The target is an IS3 family transposase from bacteria, possibly just one domain of it: MENEVLKGEIKQIFEENKGRYGSIRIAKVLNNKGININRKRVARLMRELKLWPKGTRYRYKYYNKKSNAIERP

The starting binder is an antibody Fv: VH: EVQLQQSGAELVKPGASVKLSCTASGFTETYAVDHWVKQRPEQGLEWIGRINSGDGSTRYDPKFQGKATITADTSSNSAYLQVSSLTSEDTAVYYCARQDISSLQIAYWGQGTSVTVSS VL: DIQMTQTTSSLSASLGDRVTISCRASQDIINLLNWYQQKPDGTVKLLIYYASRLQSGVPSRFSGSGSGTDYSLTISNLEQEDVATYFCQQGAGEVVTFGGGTKLEIK

Predicted starting complex, target first:
């Protein structure tokens, strides 16, 4: 599969999970779709796209967002 | 114009096997991810498994492991489903479907093949 | 396995109506959710992918929404050709699963 097609799909998955998935989880989603790709290739493509996953440890960040809604990690 | 053309209806006896075919036309890709889906009369859709024709890798729903075998032939742009040890539970319409190369979604469906298992 | 539940198995509506079909996943599927239309003749078409994205060639009166575990398909301005069964499908797990389907009829 060509890198530009993979980049498009990696970006889409990244956006749908709101930037929470890193290369391991994105590679899992792609492999579940029958695309045999390793985590290192996903990580390299993510760096080229300048996609940096967010951590889930910062509950304070979730609580202090502008909305009054309670968000879960 | 893309199309998945499936083989004709089958009337088979319990205990036998059946091999269904799905031939693609109009696709320009050199490999495909093809899926097989079962639908019993008046029931919903049930995923059987998929094959990546580029590397031959397969994945099955555990309920069909050992029951269904999915293969592909890139030279004829075809995928196949073999269902073994047929029982009345295997009476169904079987669909093949192909992932879109860019979205990776199960997007293009064949017309279905009816299999009837009767004693 | 991720279970997909469509609690409404059938529904009737009039031409021009707006209808909403619901689908619930047993766990978060991060918008990896498709909607399919199966016509009475057995023809199956992808309508919506990634929960809200319209497949090419599908009329804009179809729309999808939702996130997490709760998803919906909305058909605006119902037409006779919309008589079909509608299935949701998750693509997040190792095993693909479909909802039980919702049969739409025009009264």
């Amino acid at each position: 599969m060509e890198n530009e097609v993979l980049k498009g799909e990696i970006k889409q998955i990244f956006e749908e999970n709101k930037g929470r998935y890193g290369s391991i989880r994105i590679a899992k989603v792609l492999n579940n779709k029958g695309i045999n790709i390793n985590r290192k290739r996903v990580a390299r493509l993510m760096r080229e796209l300048k996609l940096w996953p967010k951590g889930t440890r910062y509950r304070y960040k979730y609580y202090n967002k502008k909305s009054n809604a309670i968000e879960r990690p | 114009e893309v199309q998945l053309q499936q083989s004709g209806a089958e009337l088979v006896k319990p205990g036998a096997s059946v091999k269904l075919s799905c031939t693609a036309s109009g696709f320009t890709e050199t490999y495909a991810v093809d899926h097989w889906v079962k639908q019993r009369p008046e029931q919903g859709l049930e995923w059987i498994g998929r094959i990546n024709s580029g590397d031959g890798s397969t994945r099955y729903d555990p309920k069909f492991q050992g029951k269904a075998t999915i293969t592909a032939d890139t030279s004829s742009n075809s995928a196949y489903l073999q269902v073994s040890s047929l029982t009345s539970e295997d009476t169904a319409v079987y669909y093949c479907a192909r992932q879109d190369i860019s979205s990776l979604q199960i997007a293009y469906w064949g017309q279905g093949t009816s299999v009837t298992v009767s004693s | 396995d991720i279970q997909m539940t469509q609690t409404t198995s059938s529904l009737s509506a009039s031409l021009g109506d707006r209808v909403t079909i619901s689908c619930r996943a047993s766990q978060d599927i991060i918008n990896l959710l498709n909607w399919y239309q199966q016509k009475p003749d057995g023809t199956v078409k992808l309508l919506i992918y990634y929960a809200s994205r319209l497949q090419s060639g599908v009329p804009s009166r179809f729309s999808g929404s939702g996130s997490g575990t709760d998803y919906s398909l909305t058909i605006s301005n119902l037409e006779q050709e919309d008589v079909a069964t509608y299935f949701c499908q998750q693509g997040a797990g190792e095993v693909v699963t479909f909802g039980g389907g919702t049969k739409l009829e025009i009264k």

The site spans helical residues, including Glu9, Gln12, Glu16, Asn17 and Lys28 to Lys33, and loop residues Met1, Tyr21 and Gly34 to Asn36. Binder residues are marked VH or VL and numbered sequentially along each chain; unmarked residues are the target's. Every structure and binding effect here is computed, not measured. Each step modifies the reference, the best design so far.

Problem: What happens to binding with asparagine in place of VH Gly54, glutamate in place of VH Gln105 and leucine in place of VL Glu94?

Solution: It is predicted to weaken. VH Glu105 gains a salt bridge to Lys33, but VL Leu94 cannot keep the one to Lys28, and VH Asn54 finds no lasting partner. Hydrogen bonds from VH Arg50 to Asn32 and VL Arg53 to Gln12 also go, so the losses may outweigh the gain. The starting design remains the reference.

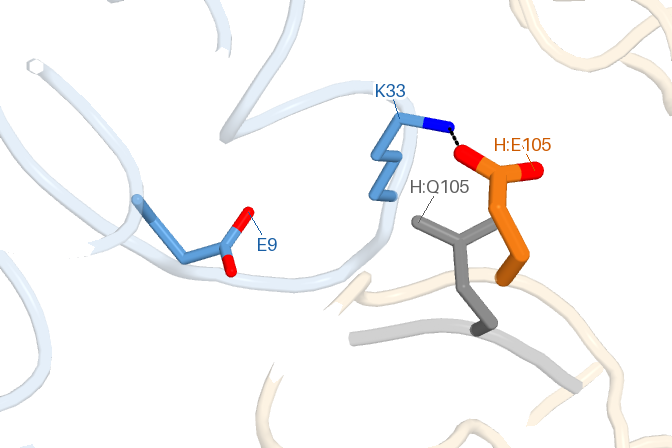
Glutamate in place of VH Gln105 near Glu9 and Lys33, with the old side chain gray, the new one orange and target residues blue. The close-ups each come from a single predicted structure, whose polar contacts are dashed; some don't hold up in repeat predictions, and the text doesn't count them.

Problem: Briefly, serine in place of VH Arg59, lysine in place of VH Leu104, isoleucine in place of VL Gly93, and binding?

Solution: Predicted binding is badly impaired, with no reliable placement on the target. VH Arg59 hydrogen-bonded to Asn32, which VL Gly93 skimmed. VH Leu104, in CDR-H3, rested against Glu9, Lys33 and Ile35, where lysine might be repelled by Lys33. None is kept.

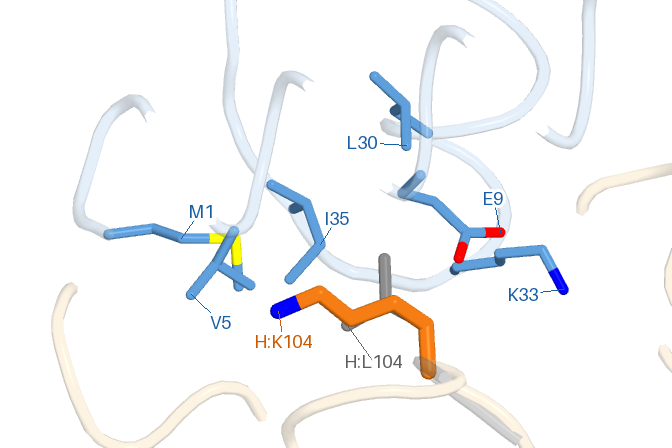
Lysine in place of VH Leu104, overlaid on the earlier pose near Glu9, Lys33 and Ile35.

Problem: With aspartate in place of VH Val33 and histidine in place of both VH Asp55 and VL Asn31, is binding tightened or loosened?

Solution: Greatly loosened, by the look of the prediction, and the pose becomes uncertain. The substitutions disturb hydrogen bonds from VH Asp55 to Asn36 and VL Asn31 to Glu16, and put a charge near Gly34 and nonpolar Ile35. All are dropped.

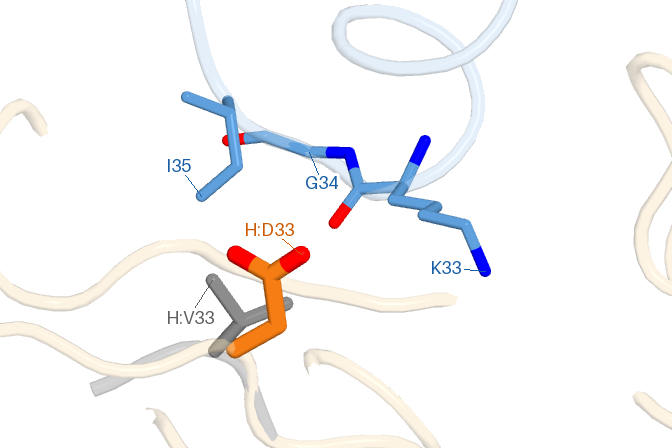
Aspartate in place of VH Val33, overlaid on the earlier pose beside Lys33, Gly34 and Ile35.

Problem: Would valine in place of VH Leu104, histidine in place of VL Asn31 and tyrosine in place of VL Glu94 hurt binding?

Solution: Yes, they are predicted to hurt badly, leaving no dependable pose. Valine may be too short to fill leucine's space by Ile35, while the Glu16 hydrogen bond and Lys28 salt bridge lose their original partners. The reference stands.

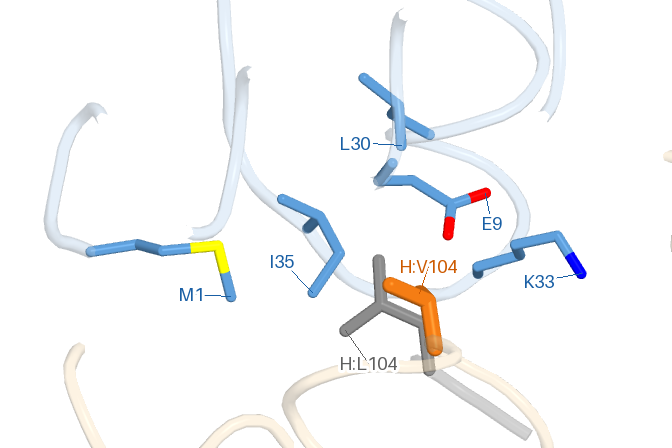
Valine in place of VH Leu104, with Glu9, Lys33 and Ile35.

Problem: Is the variant with alanine in place of VH Leu104, phenylalanine in place of VL Tyr50 and isoleucine in place of VL Arg53 a poorer binder than the reference?

Solution: Yes, far poorer in the prediction, which cannot settle on a pose. Alanine removes most of leucine's greasy surface. CDR-L2 loses the polar groups that bonded to Glu9 and Gln12 and paired with Glu16's charge. Nothing carries forward.

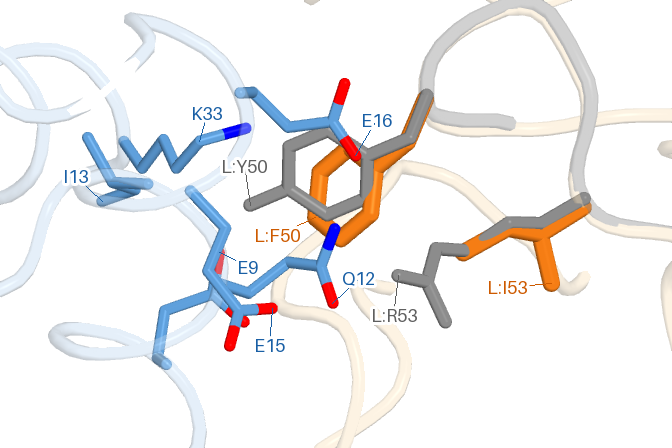
Phenylalanine in place of VL Tyr50 and isoleucine in place of VL Arg53, overlaid on the earlier pose near Glu9, Gln12 and Glu16.

Problem: What happens to binding with tyrosine in place of VH Val33, valine in place of VH Arg50 and arginine in place of VH Ser57?

Solution: It is expected to fall sharply, and the docking is unresolved. VH Arg50, in CDR-H2, hydrogen-bonded to the backbone of Asn31 and Asn32 at a helix end, which valine's side chain cannot do. The two larger residues may also crowd the Gly34 to Asn36 loop. All are discarded.

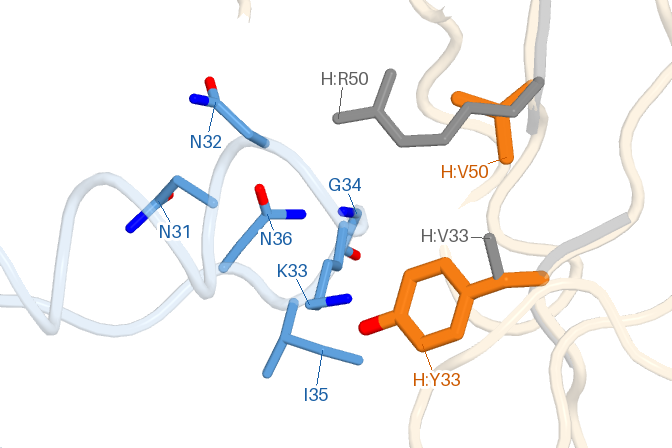
Tyrosine in place of VH Val33 and valine in place of VH Arg50, overlaid on the earlier pose along Asn31 to Asn36.

Problem: Briefly, tyrosine in place of both VH Arg50 and VH Leu104, asparagine in place of VL Tyr50, and binding?

Solution: Severely impaired in the model, with no trustworthy arrangement. Stiff rings replace arginine's hydrogen-bonding tip and leucine's compact shape, while asparagine probably cannot cover Gln12 and Glu16 as VL Tyr50 did. The reference is unchanged.

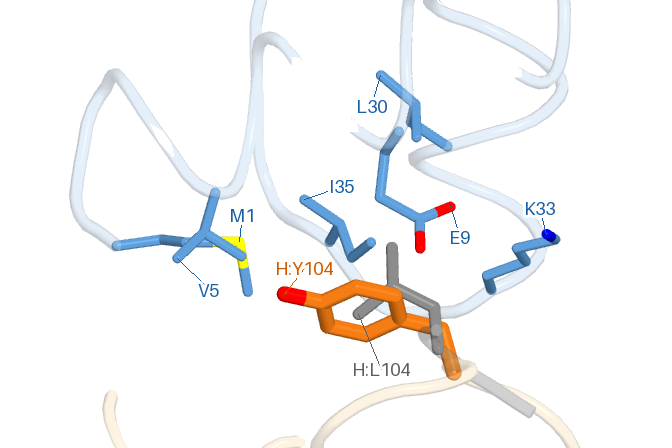
Tyrosine in place of VH Leu104, with Glu9, Lys33 and Ile35.

Problem: With phenylalanine in place of VH Arg50, asparagine in place of VH Ser102 and tryptophan in place of VL Gly91, is binding tightened or loosened?

Solution: Loosened, the prediction suggests. VH Phe50 still lies against Lys33 and Gly34 but gives up the backbone bonds to Asn31 and Asn32. VH Arg59 takes these over, which may help preserve the pose. VL Trp91 leans on Asn32 and Lys33, VL Leu32 leaves Val29, and VH Asn102 stays peripheral. None is retained.

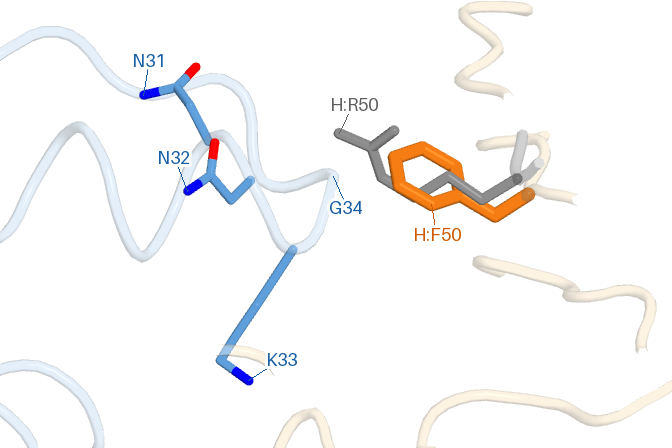
Phenylalanine in place of VH Arg50, beside Asn31 to Gly34.

Problem: Would phenylalanine in place of both VH Tyr31 and VH Ser102, with threonine in place of VH Asp55, hurt binding?

Solution: Yes, they are predicted to hurt. VH Phe31 settles against Met1, but VH Thr55 loses the Asn36 hydrogen bond and VH Phe102 only brushes Glu9. The VL links to Gln12 and Lys28 also lapse, so a little nonpolar contact seems poor compensation. The reference holds.

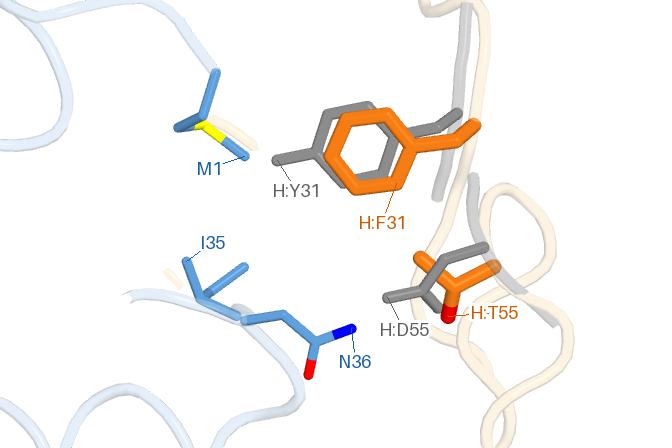
Phenylalanine in place of VH Tyr31 and threonine in place of VH Asp55, with Met1, Ile35 and Asn36.

Problem: Is the variant with aspartate in place of VH Asn52, methionine in place of VH Gln99 and glutamine in place of VL Tyr50 a poorer binder than the reference?

Solution: Yes, it is modelled as much poorer, and its position is doubtful. The original residues hydrogen-bonded to the Gly34 backbone, the Lys33 backbone and Glu9, respectively. Losing the VL ring over Gln12 and Glu16 may matter too, but no single cause can be separated. All are dropped.

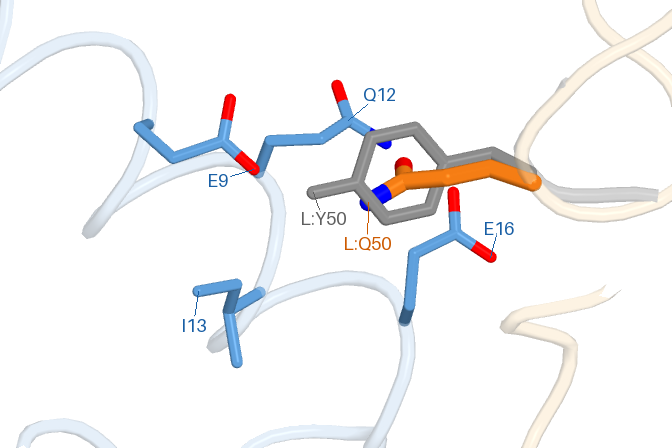
Glutamine in place of VL Tyr50, overlaid on the earlier pose near Glu9, Gln12 and Glu16.

Problem: What happens to binding with alanine in place of both VH Arg50 and VL Ile30, and leucine in place of VL Glu94?

Solution: It weakens greatly in the prediction, and no clear pose emerges. The side chains that bonded to the Asn31 and Asn32 backbone, covered Asn17 and Tyr21, and paired with Lys28 all go at once. The starting design stays the reference.

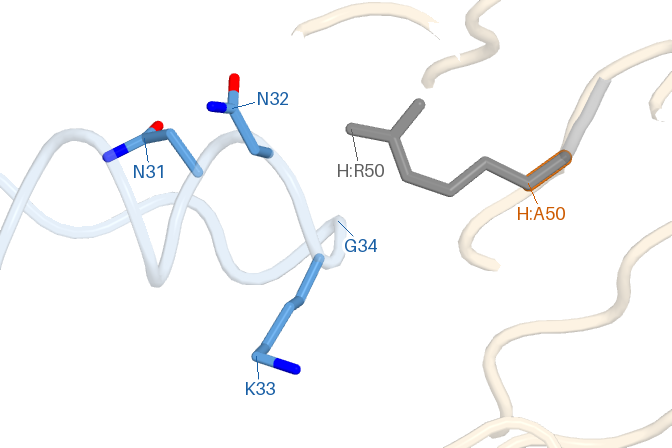
Alanine in place of VH Arg50, overlaid on the earlier pose beside Asn31 to Gly34.

Problem: Briefly, leucine in place of VH Gln99, histidine in place of VH Ser103, aspartate in place of VL Gly91, and binding?

Solution: Predicted binding improves. In CDR-L3, where glycine hardly reached Lys33, VL Asp91 now lies against it and forms a salt bridge, a plausible source of the gain. VH Leu99 loses the bond to the Lys33 backbone, and VH His103 only grazes Glu9. Elsewhere, the VH Leu104 backbone bonds to Lys33, VH Tyr31 meets Ile35 and VH Val33 meets Gly34. All three substitutions enter the reference.

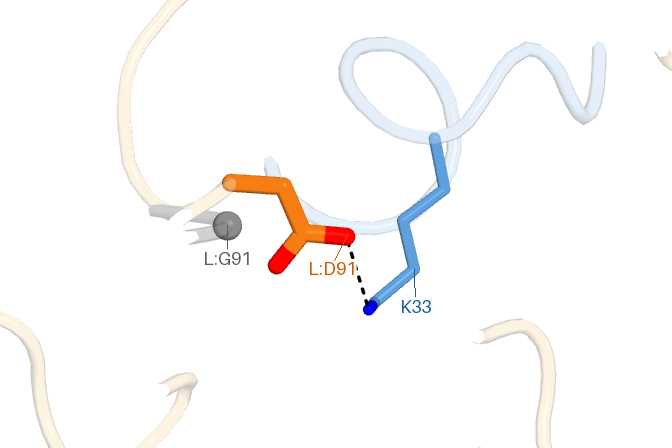
Aspartate in place of VL Gly91, with Lys33.

Problem: With alanine in place of VH Asn52, proline in place of VH Arg59 and tyrosine in place of VL Leu32, is binding tightened or loosened?

Solution: Tightened, according to the prediction. VL Tyr32, in CDR-L1, keeps leucine's contact with Val29, extends to Lys33 and hydrogen-bonds to Asn17, so a ring with a polar tip appears to suit this spot. VH Ala52 and VH Pro59 surrender bonds to Gly34 and Asn32, and those from VH Ser57 and VH Leu104 also lapse. However, VH Tyr31 now bonds to the Asn36 backbone and VH His103 to Gln12. All three join the reference.

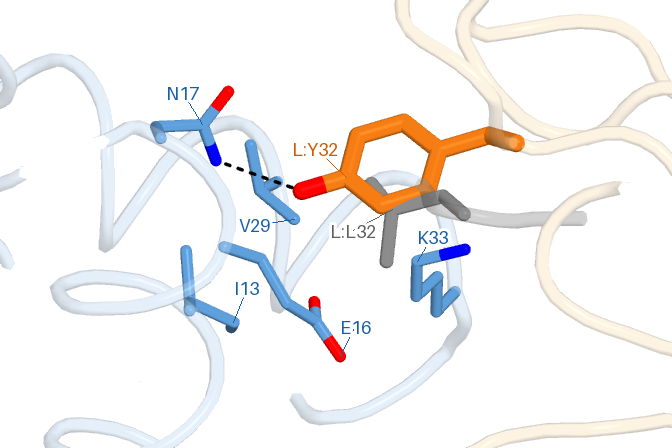
Tyrosine in place of VL Leu32, with Asn17, Val29 and Lys33.

Problem: Would histidine in place of VL Tyr32, phenylalanine in place of VL Asp91 and serine in place of VL Gly93 hurt binding?

Solution: Yes, a loss is expected. VL His32 bonds to Lys33 but abandons Asn17 and Val29, and VL Phe91 touches Lys33 without balancing its charge. New contacts from VL His32 to Ile70 and VL Ser93 to Ala69 apparently fail to compensate, and links to Gln12, Tyr21 and Lys28 disappear. None is kept.

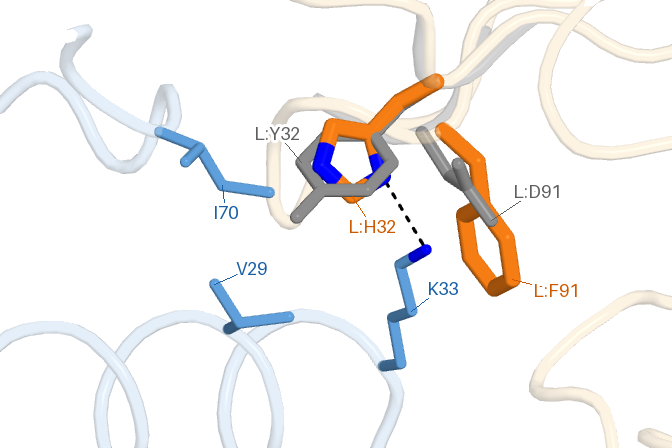
Histidine in place of VL Tyr32 and phenylalanine in place of VL Asp91 near Val29, Lys33 and Ile70, with the old binder overlaid on the new pose.

Problem: Is the variant with tyrosine in place of VH Arg50, isoleucine in place of VH Leu104 and phenylalanine in place of VL Arg53 a poorer binder than the reference?

Solution: Yes, far poorer as computed, with no credible docking. It lacks the arginines that held the Asn31 and Asn32 backbone and paired with Glu16. Isoleucine branches earlier than leucine and may fit differently, though the arginine losses could suffice. The reference stands.

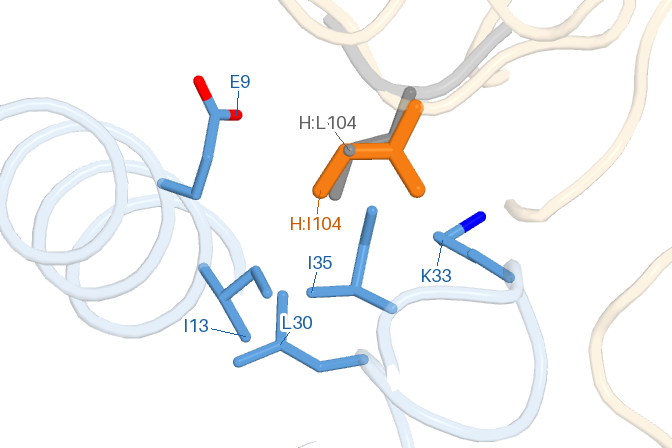
Isoleucine in place of VH Leu104, overlaid on the earlier pose near Glu9, Lys33 and Ile35.

Problem: What happens to binding with histidine in place of VH Tyr31, isoleucine in place of VH Val33 and glutamine in place of VH Arg50?

Solution: It drops steeply in the model, and the placement is unreliable. VH Tyr31 covered Met1 and Ile35 and bonded to the Gly34 and Asn36 backbone. Histidine and glutamine may be too short to reproduce the old bonds, while isoleucine adds bulk against Gly34. All are discarded.

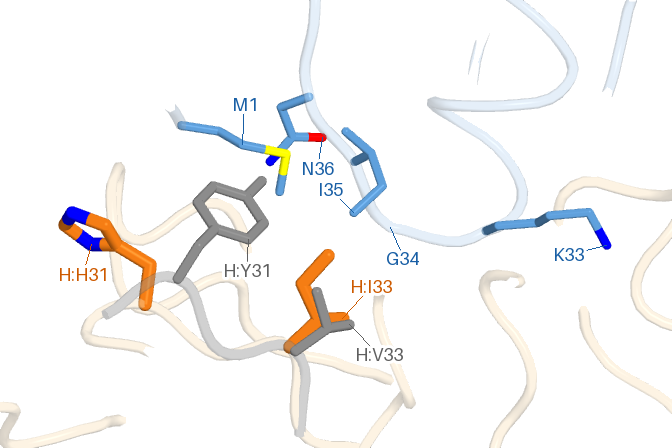
Histidine in place of VH Tyr31 and isoleucine in place of VH Val33, overlaid on the earlier pose near Met1 and Gly34 to Asn36.

Problem: Briefly, phenylalanine in place of VH Leu99, isoleucine in place of VH Ser102, threonine in place of VL Asp91, and binding?

Solution: Strongly impaired, the model predicts. VL Thr91 offers Lys33 a hydrogen bond instead of a salt bridge. VH Phe99 presses on Lys33 and Ile35, perhaps displacing VH Leu104, which trades Ile35 for Ile13. VH Ile102 stays marginal, and VH His103 loses Gln12. Nothing carries forward.

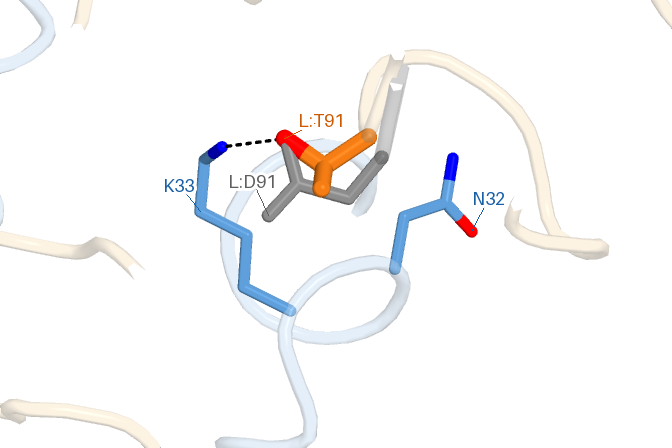
Threonine in place of VL Asp91, with Asn32 and Lys33.

Problem: With phenylalanine in place of VH Leu99, lysine in place of VL Tyr50 and threonine in place of VL Gly93, is binding tightened or loosened?

Solution: Much loosened, going by the prediction. VL Lys50 forms a salt bridge with Glu9 but gives up tyrosine's hold on Glu16. VH Phe99 again meets Lys33 and Ile35, and VL Thr93 merely skims Asn32. Links to Gln12, Asn17 and Tyr21 vanish, suggesting that one new charge pair cannot replace a broad fit. None is kept.

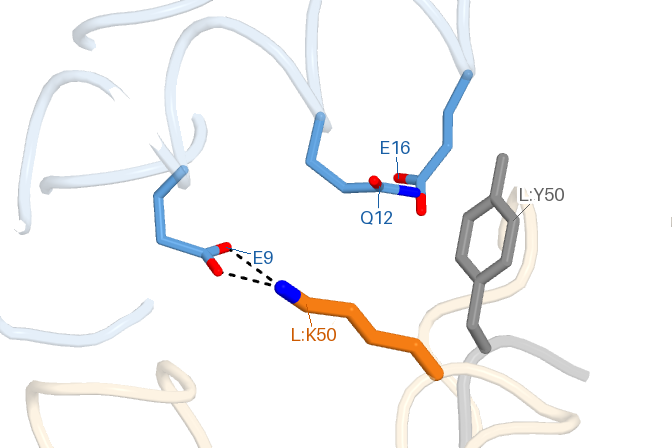
Lysine in place of VL Tyr50, with Glu9, Gln12 and Glu16.

The best design combines VH Ala52, Pro59, Leu99 and His103 with VL Tyr32 and Asp91. It has a confidently modelled interface and is predicted to bind far better than the start: VH: EVQLQQSGAELVKPGASVKLSCTASGFTETYAVDHWVKQRPEQGLEWIGRIASGDGSTPYDPKFQGKATITADTSSNSAYLQVSSLTSEDTAVYYCARLDISHLQIAYWGQGTSVTVSS VL: DIQMTQTTSSLSASLGDRVTISCRASQDIINYLNWYQQKPDGTVKLLIYYASRLQSGVPSRFSGSGSGTDYSLTISNLEQEDVATYFCQQDAGEVVTFGGGTKLEIK

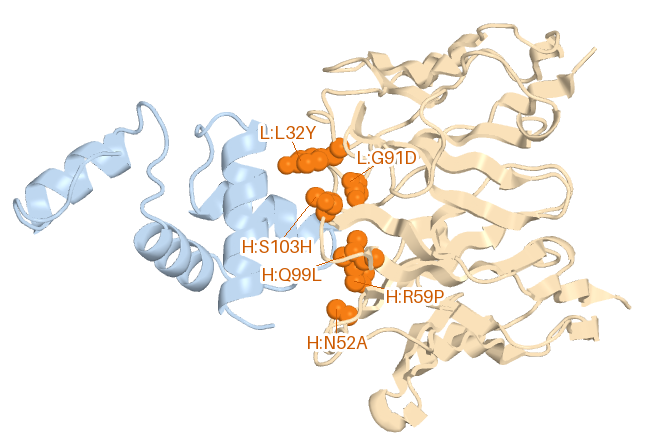
The final complex, with the target pale blue, the binder pale orange and side chains that differ from the start as orange spheres.

What does this target want? Substitutions always came in groups, so individual roles are inferred. The predictions favor surrounding Lys33 with an acid at VL 91, tyrosine at VL 32 that also reaches Asn17 and Val29, and leucine at VH 104 that also meets Glu9 and Ile35. For the exposed backbone from Asn31 to Asn36, they favor long hydrogen-bonding side chains, arginine at VH 50 and tyrosine at VH 31, with VH Asp55 holding the Asn36 side chain. Around the edges, they favor VL Tyr50 and VL Arg53 at Glu16, VL Glu94 at Lys28, VL Ile30 at Tyr21 and VH His103 at Gln12.

The predictions argue against replacing VH Arg50, VH Leu104 or VL Tyr50, since every variant that did so fared worse. They also discourage phenylalanine at VH 99, neutralizing VL Asp91, and trading established polar contacts for nonpolar bulk.